Scientist: The target is bacterial large ribosomal subunit protein bL12: MADLTKLVDELSALTVLEAAELSKLLEEKWGVSAAAPVAVAAAPAAGAAAAPAEEQTEFTVVLAKAGDKKINVIKEIRGITGLGLKEAKDLVEGAPKTVKEGVNKDEAEKIKKLLEDNGASVEVK

The starting binder is an antibody Fv, numbered sequentially along each chain: VH: EVQLVQSGAEVKKPGSSVKVSCKASGGSFRTHRMSWVRQAPGQGLEWMGVILLLIGSINYAQKFQGRVTITADESTSTAYMELSSLRSEDTAVYYCARAKGLNRPLDSWGQGTLVTVSS VL: NFMLTQPHSVSESPGKTVTISCTRSSGSIGSDPVQWYQQRPGSAPTTVIYEGNKRPSGVPDRFSGSIDSSSNSASLTISGLKTEDEADYYCQSADDSLSILVFGGGTKLTVL

This is the structural model for those sequences.
Amino acid sequence: MADLTKLVDELSALTVLEAAELSKLLEEKWGVSAAAPVAVAAAPAAGAAAAPAEEQTEFTVVLAKAGDKKINVIKEIRGITGLGLKEAKDLVEGAPKTVKEGVNKDEAEKIKKLLEDNGASVEVK
Amino acid sequence: EVQLVQSGAEVKKPGSSVKVSCKASGGSFRTHRMSWVRQAPGQGLEWMGVILLLIGSINYAQKFQGRVTITADESTSTAYMELSSLRSEDTAVYYCARAKGLNRPLDSWGQGTLVTVSS
Amino acid sequence: NFMLTQPHSVSESPGKTVTISCTRSSGSIGSDPVQWYQQRPGSAPTTVIYEGNKRPSGVPDRFSGSIDSSSNSASLTISGLKTEDEADYYCQSADDSLSILVFGGGTKLTVL
């Protein structure tokens, strides 16, 4: 008799990408089309060692270079971070500096676009 | 919930220095805006300075510039305030307090550290 | 930088209403959000109003805050005074240009 408990444990260790690939492989082996998988509500935990990192959920935004429009970048940094004028000026002049941590991808890309539109160089990690 | 635990009371002689510690738990230490505020007996609150590790920012009140040094150790989640050239007027309770931003309230306070400077 | 001026003391009877003022010496009171703290003897301060008029969870709704740009001041109003409201009260704002905090001198509230 197959040990379903062990199979459950092994399946639970998969990343979202690995689970999707497994579903495709099972469809091919069984000759059927699986119903749409349950939308992944969870950020898959660790265990994605071999999978692409496309499922990262928390990002760090780094001001790499301030560019030529520092006053405009300072204004955007103050809006994004709530820093005081001296603090935001020190951040922009001291690049590379972290702007924000622990944001989702959409927010990180919005921040990146706002700063890049003002001539800054931004990394999202 | 952020909790701040400070080092114990100290008795100091004039001309010496004191270093008060403030260990934070809860939240991300790098994002805490950690201020130091003192209160002499029977007197009001007096802001001394702030550190924010996320951006490497340290600011001091002009009154304490040159005598106060604020530092932090991210690995232990501990902020420090050192006040040098102590005088009897520096006898006070010293608080650490955390805000989420410059224009946000100090929403977590340490229990306070009494520093007594006696000649 | 600017100063925040509070009356040294105020007093009022239980059940009545008291208002504590906080006047800013230069620049607009509305430029930088005002926080209010309550401090009982032997204890650290606690927030009772933030961002001019907001109440943290657990603070009774008899505490309210307001801003008056014509007098360049913030006010803390406590209605239905209770003896437990007897404490020191501090306003606080930030100097945005210097990125520093500014406290008012504090007000001793006596409930008689």

Where do they meet?

Colleague: On a surface of helices and strands. On the helical side, light D96 forms a salt bridge with target R78 and a backbone hydrogen bond with target L85. Light S99 hydrogen-bonds to the backbone of target K86 and E87, heavy R33 pairs with target E87, and heavy N59 hydrogen-bonds to target K86. Heavy I55 rests against target L83 and L91 and makes a backbone hydrogen bond to target K97. Along that strand, heavy L54 lies against target T98 and E101, and heavy R30 pairs with target E101. All structures and outcomes here are computed predictions, unconfirmed by experiment.

Scientist: The first candidate combines heavy R30Y, heavy G56Q and light S99D. How does it compare with the parent, our best design so far?

Colleague: It is predicted to weaken binding greatly. No reliable complex emerges, so explanations are inferences. Heavy Y30 lacks the charge that pairs with target E101, and light D99 may be repelled by target E87.

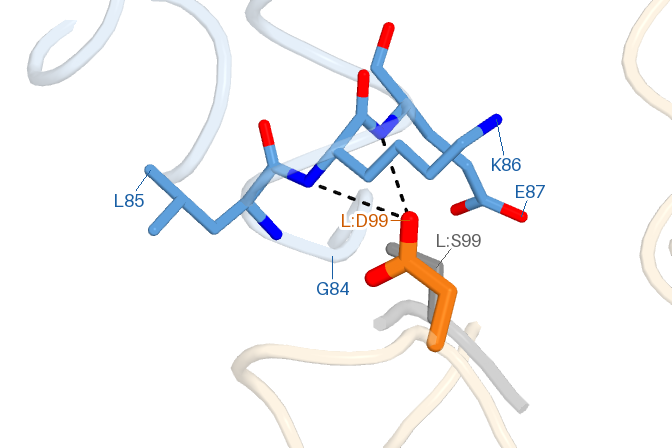
Light S99D is shown with the old side chain gray, the new one orange, and target G84, L85, K86 and E87 blue. Dashes in these pictures mark polar contacts in a single prediction; the text goes by what most predictions agree on, which may be fewer bonds.

Scientist: What about heavy I55V with heavy L102P?

Colleague: Predicted binding is sharply reduced, with no dependable placement. Valine may fall short of target L83 and L91, while proline could distort CDR-H3, where heavy L102 grazes target G82, G84 and E87. Either could be responsible.

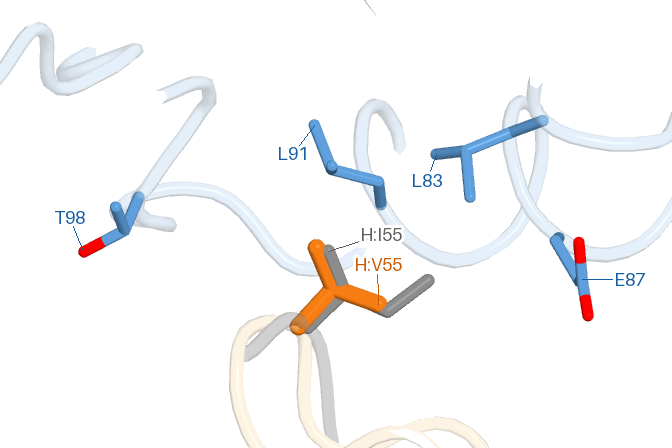
Heavy I55V is overlaid on the parent's pose beside target L83, L91 and T98.

Scientist: And heavy L102S with light S99K?

Colleague: That comes out far behind in the prediction, and its geometry is uncertain. Lysine might seem a good partner for target E87, but light S99 bonds to the backbone there, which a long side chain probably cannot reproduce. The heavy replacement may also contribute.

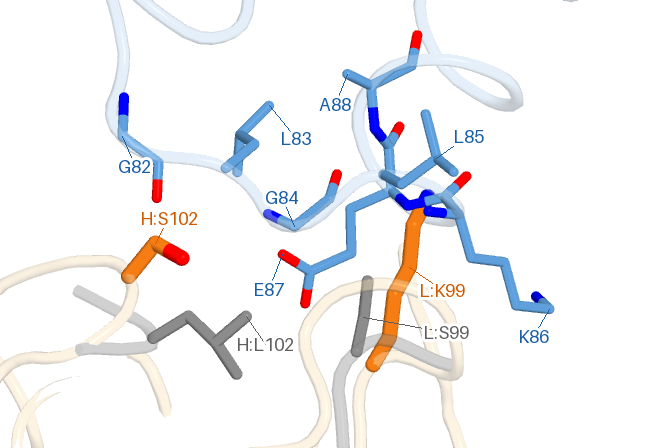
Light S99K and heavy L102S are overlaid on the parent's pose along target G82 through A88.

Scientist: Suppose CDR-H2 takes heavy L54W, I55D and N59R together.

Colleague: Predicted binding falls steeply, leaving no trustworthy contacts to read. Aspartate would put a charge against the target's nonpolar L83 and L91, arginine would approach the like-charged target K86, and tryptophan might crowd the strand.

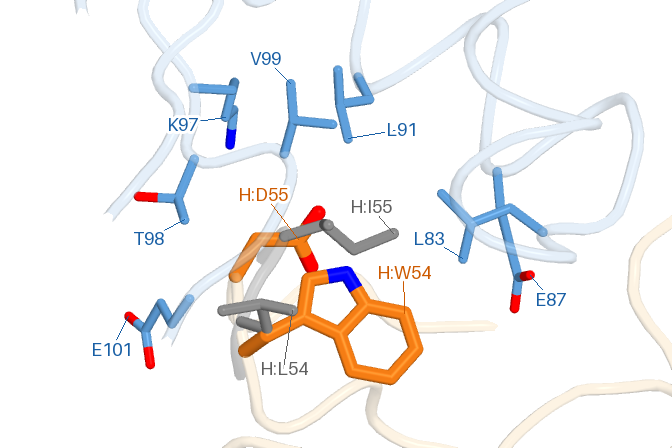
Heavy I55D and L54W are overlaid on the parent's pose near target L83, L91, T98 and E101.

Scientist: How do heavy G56D, light S97Y and light S99W fare?

Colleague: They are predicted to weaken binding severely, and no clear arrangement is found. In the parent, heavy G56 only brushes target K97, and light S97 brushes target L85 and K86. Two aromatic rings may be too bulky for this stretch of CDR-L3, though no replacement is isolated.

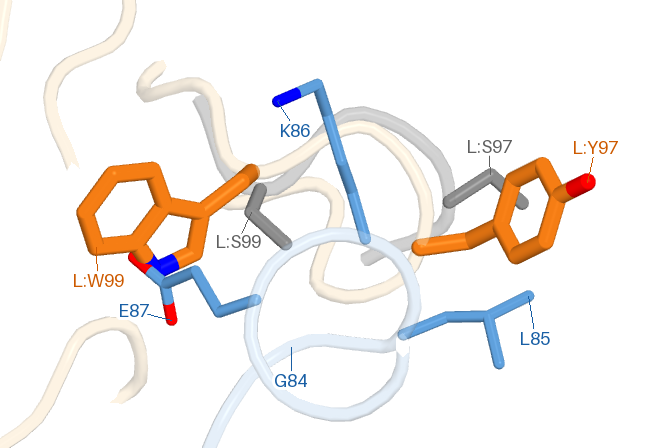
Light S99W and S97Y are overlaid on the parent's pose beside target G84 through E87.

Scientist: What does heavy L54V do alone?

Colleague: Predicted binding is reduced. Valine makes a backbone hydrogen bond to target K97 in place of leucine's packing against target T98 and E101, and the antibody shifts. Heavy S28 now reaches target E101 and heavy T31 meets target T98. However, heavy I55 leaves target L83, heavy N59 loses target K86, and light D96 loses its backbone bond to target L85. Those losses seem to outweigh the gains.

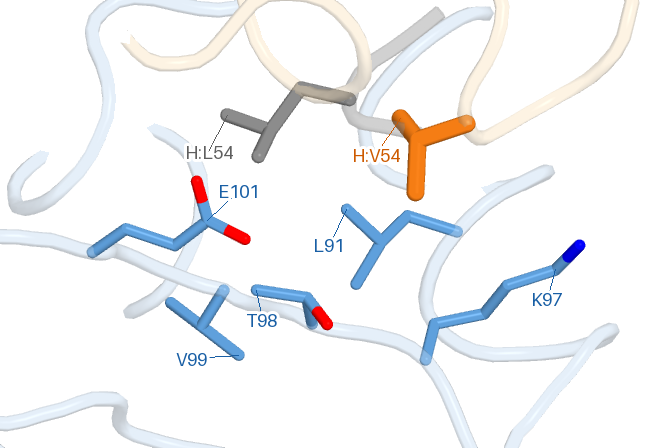
Heavy L54V is shown with target K97, T98, V99 and E101.

Scientist: Next is heavy S57Y with light L98T.

Colleague: It comes out behind in the prediction. Tyrosine lies against target E87, which serine hardly reaches, and light position 98 stays in marginal contact with target K86. But heavy N59 loses its hydrogen bond to target K86, and light S99 loses both bonds to the target backbone, a plausible cause of the decline.

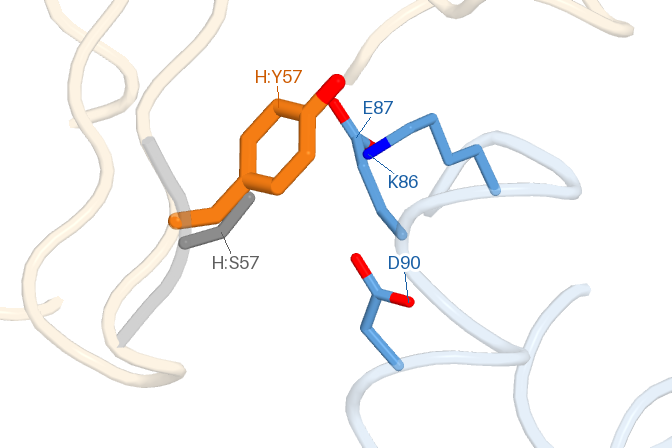
Heavy S57Y is shown with target K86, E87 and D90.

Scientist: And heavy S57Y paired with heavy H32N?

Colleague: Predicted binding is essentially unchanged, so the starting design remains the parent. Heavy position 32 has no lasting target contact either way. The tyrosine covers target E87 and D90, perhaps offsetting the loss of the heavy N59 bond. Light S99 keeps its bonds here, hinting that light L98T disturbs them in the previous candidate.

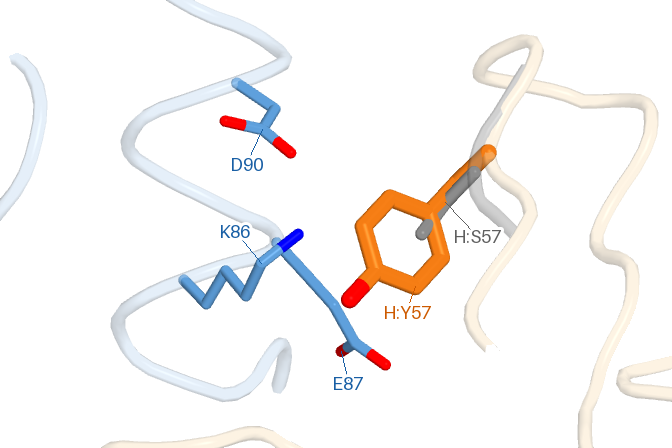
Heavy S57Y in this candidate appears beside target K86, E87 and D90.

Scientist: What happens with just light S99M?

Colleague: That alone is predicted to weaken binding drastically, with no credible complex. Methionine is longer than serine and has no hydroxyl, so it presumably cannot take over the close hydrogen bonds to the backbone of target K86 and E87.

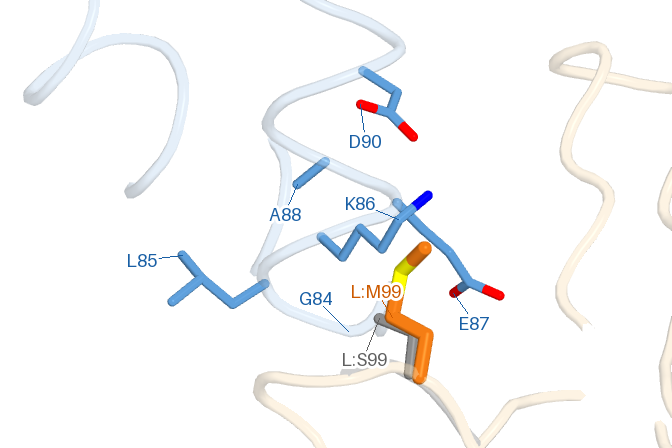
Light S99M is overlaid on the parent's pose near target L85, K86 and E87.

Scientist: How about heavy I55Q with heavy S57Y?

Colleague: Predicted binding is improved, and both replacements enter the parent. Glutamine gives up packing against target L83, keeps target L91 and adds a hydrogen bond to the backbone of target V99. Its amide suits a strand with backbone groups available. Tyrosine lies over target E87 and D90 and now hydrogen-bonds to target K86 and D90, while heavy N59 again loses its bond. Heavy L54 also gains target K100, and light D96 adds a bond to the backbone of target L85. Glutamine may help seat the ring, but the gain belongs to the pair.

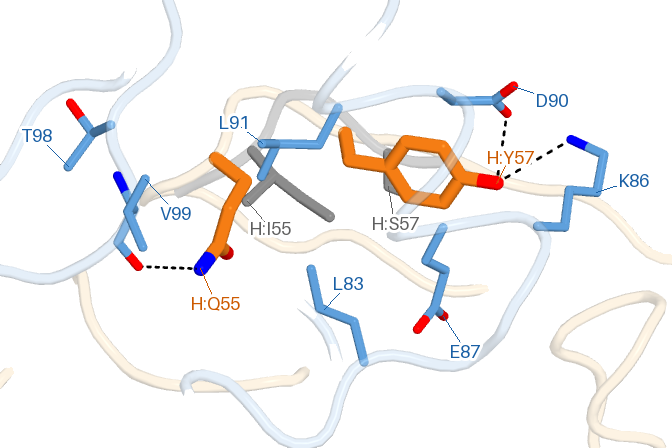
Heavy I55Q and S57Y are shown with target K86, E87, D90, L91 and V99.

Scientist: From that parent, what follows from heavy R30H, heavy Q55N and light S99K?

Colleague: The candidate comes out far behind in the prediction and cannot be placed reliably. Histidine would probably forfeit the salt bridge to target E101, asparagine may not reach target V99, and lysine again removes the serine hydroxyl.

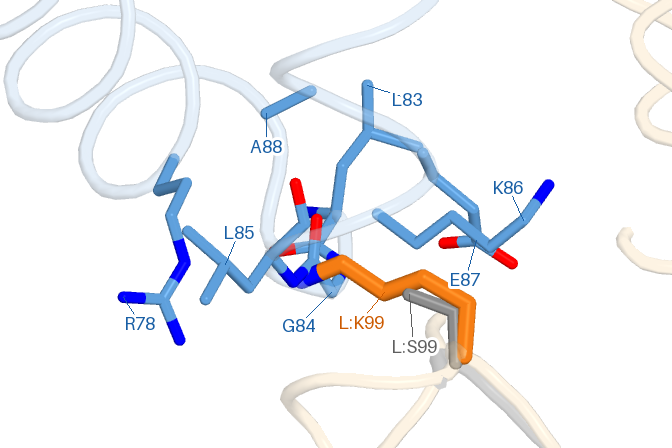
Light S99K is overlaid on the parent's pose near target R78 and L83 through A88.

Scientist: And light D96W with light S99N?

Colleague: Predicted binding is greatly reduced, with no convincing arrangement. Tryptophan cannot replace aspartate's salt bridge to target R78. Asparagine can hydrogen-bond, but perhaps not in the space serine occupies. Their effects cannot be separated.

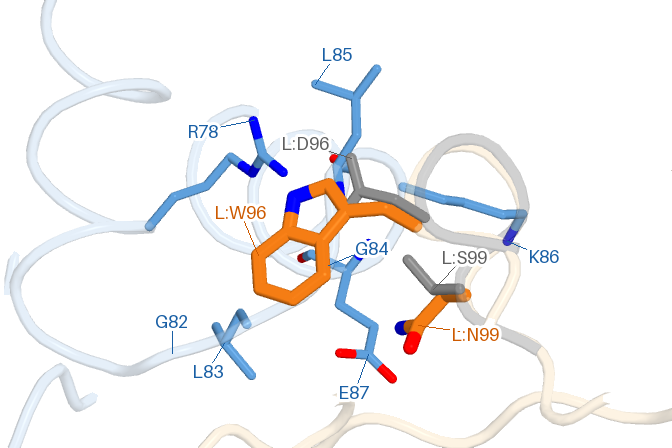
Light D96W and S99N are overlaid on the parent's pose near target R78, L85, K86 and E87.

Scientist: What about light S99H by itself?

Colleague: It is predicted to weaken binding sharply, and the complex is again uncertain. Histidine is polar, so polarity alone seems insufficient. Serine's small size and hydroxyl geometry probably matter against the backbone of target K86 and E87.

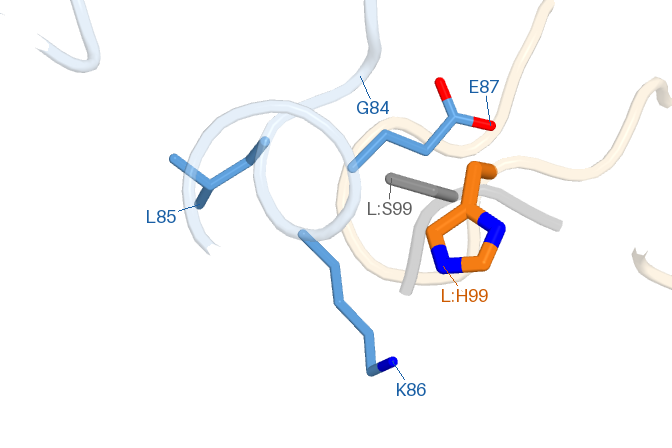
Light S99H is shown with target G84, L85, K86 and E87.

Scientist: What does heavy L54V do in the current parent?

Colleague: Here it is predicted to strengthen binding, and it is kept. Valine retains packing against target K100 and E101 and lets go of target T98, which does not itself explain a gain. The same replacement loses in the starting design, so heavy Q55 and Y57 may hold the loop where a shorter side chain fits.

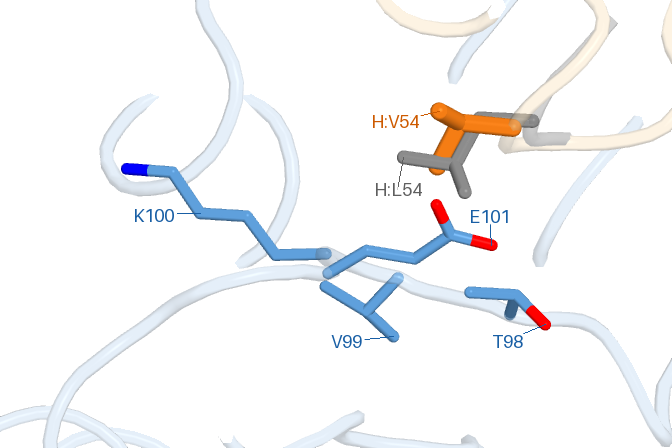
Heavy L54V is shown with target T98, V99, K100 and E101.

Scientist: And heavy T31S, heavy G56D and light S31K?

Colleague: They come out ahead in the prediction, and all three are carried forward. The contacts do not show why. Neither position 31 touches the target consistently, before or after, and heavy D56 keeps the backbone hydrogen bond to target K97 that glycine makes in the parent. Attraction between aspartate and that lysine is conceivable, but no salt bridge appears.

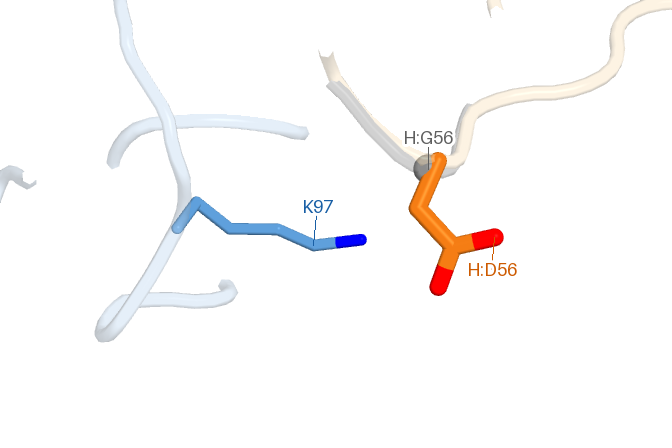
Heavy G56D is shown with target K97.

Scientist: Which design is best overall?

Colleague: That last one, whose predicted binding is far better than the start's, with a confidently modelled interface. It carries heavy T31S, L54V, I55Q, G56D and S57Y, plus light S31K: VH: EVQLVQSGAEVKKPGSSVKVSCKASGGSFRSHRMSWVRQAPGQGLEWMGVILLVQDYINYAQKFQGRVTITADESTSTAYMELSSLRSEDTAVYYCARAKGLNRPLDSWGQGTLVTVSS VL: NFMLTQPHSVSESPGKTVTISCTRSSGSIGKDPVQWYQQRPGSAPTTVIYEGNKRPSGVPDRFSGSIDSSSNSASLTISGLKTEDEADYYCQSADDSLSILVFGGGTKLTVL

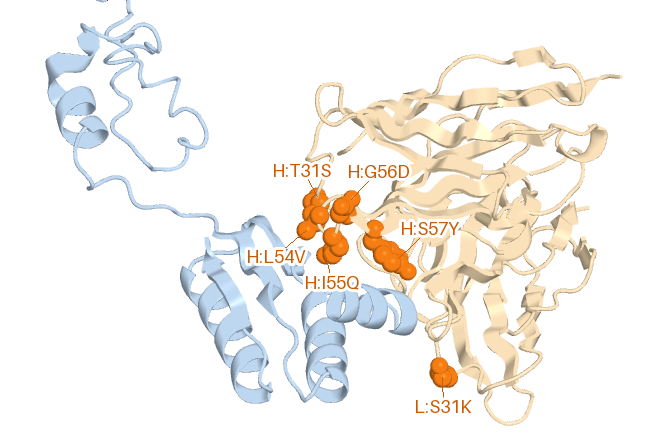
The final complex shows the target pale blue, the binder pale orange, and side chains that differ from the start as orange spheres.

Scientist: So what does this target want from a binder?

Colleague: The predictions favor serine at light 99, bonding to the backbone of target L85, K86 and E87. Every candidate that replaces it falls far behind, including two that change nothing else. The best designs also keep complementary charges: light D96 against target R78, heavy R33 against target E87, and heavy R30 against target E101, though none is tested alone.

In CDR-H2, they favor side chains that both pack and hydrogen-bond, with heavy Q55 at target L91 and V99 together with heavy Y57 at target K86, E87 and D90. The loop's backbone holds target K97, and compact valine at heavy 54 helps only with that pair present.

Above all, avoid larger residues at light 99. Proline at heavy 102, aspartate at heavy 55 and tryptophan at light 96 are also suspect, although each appears only alongside other replacements.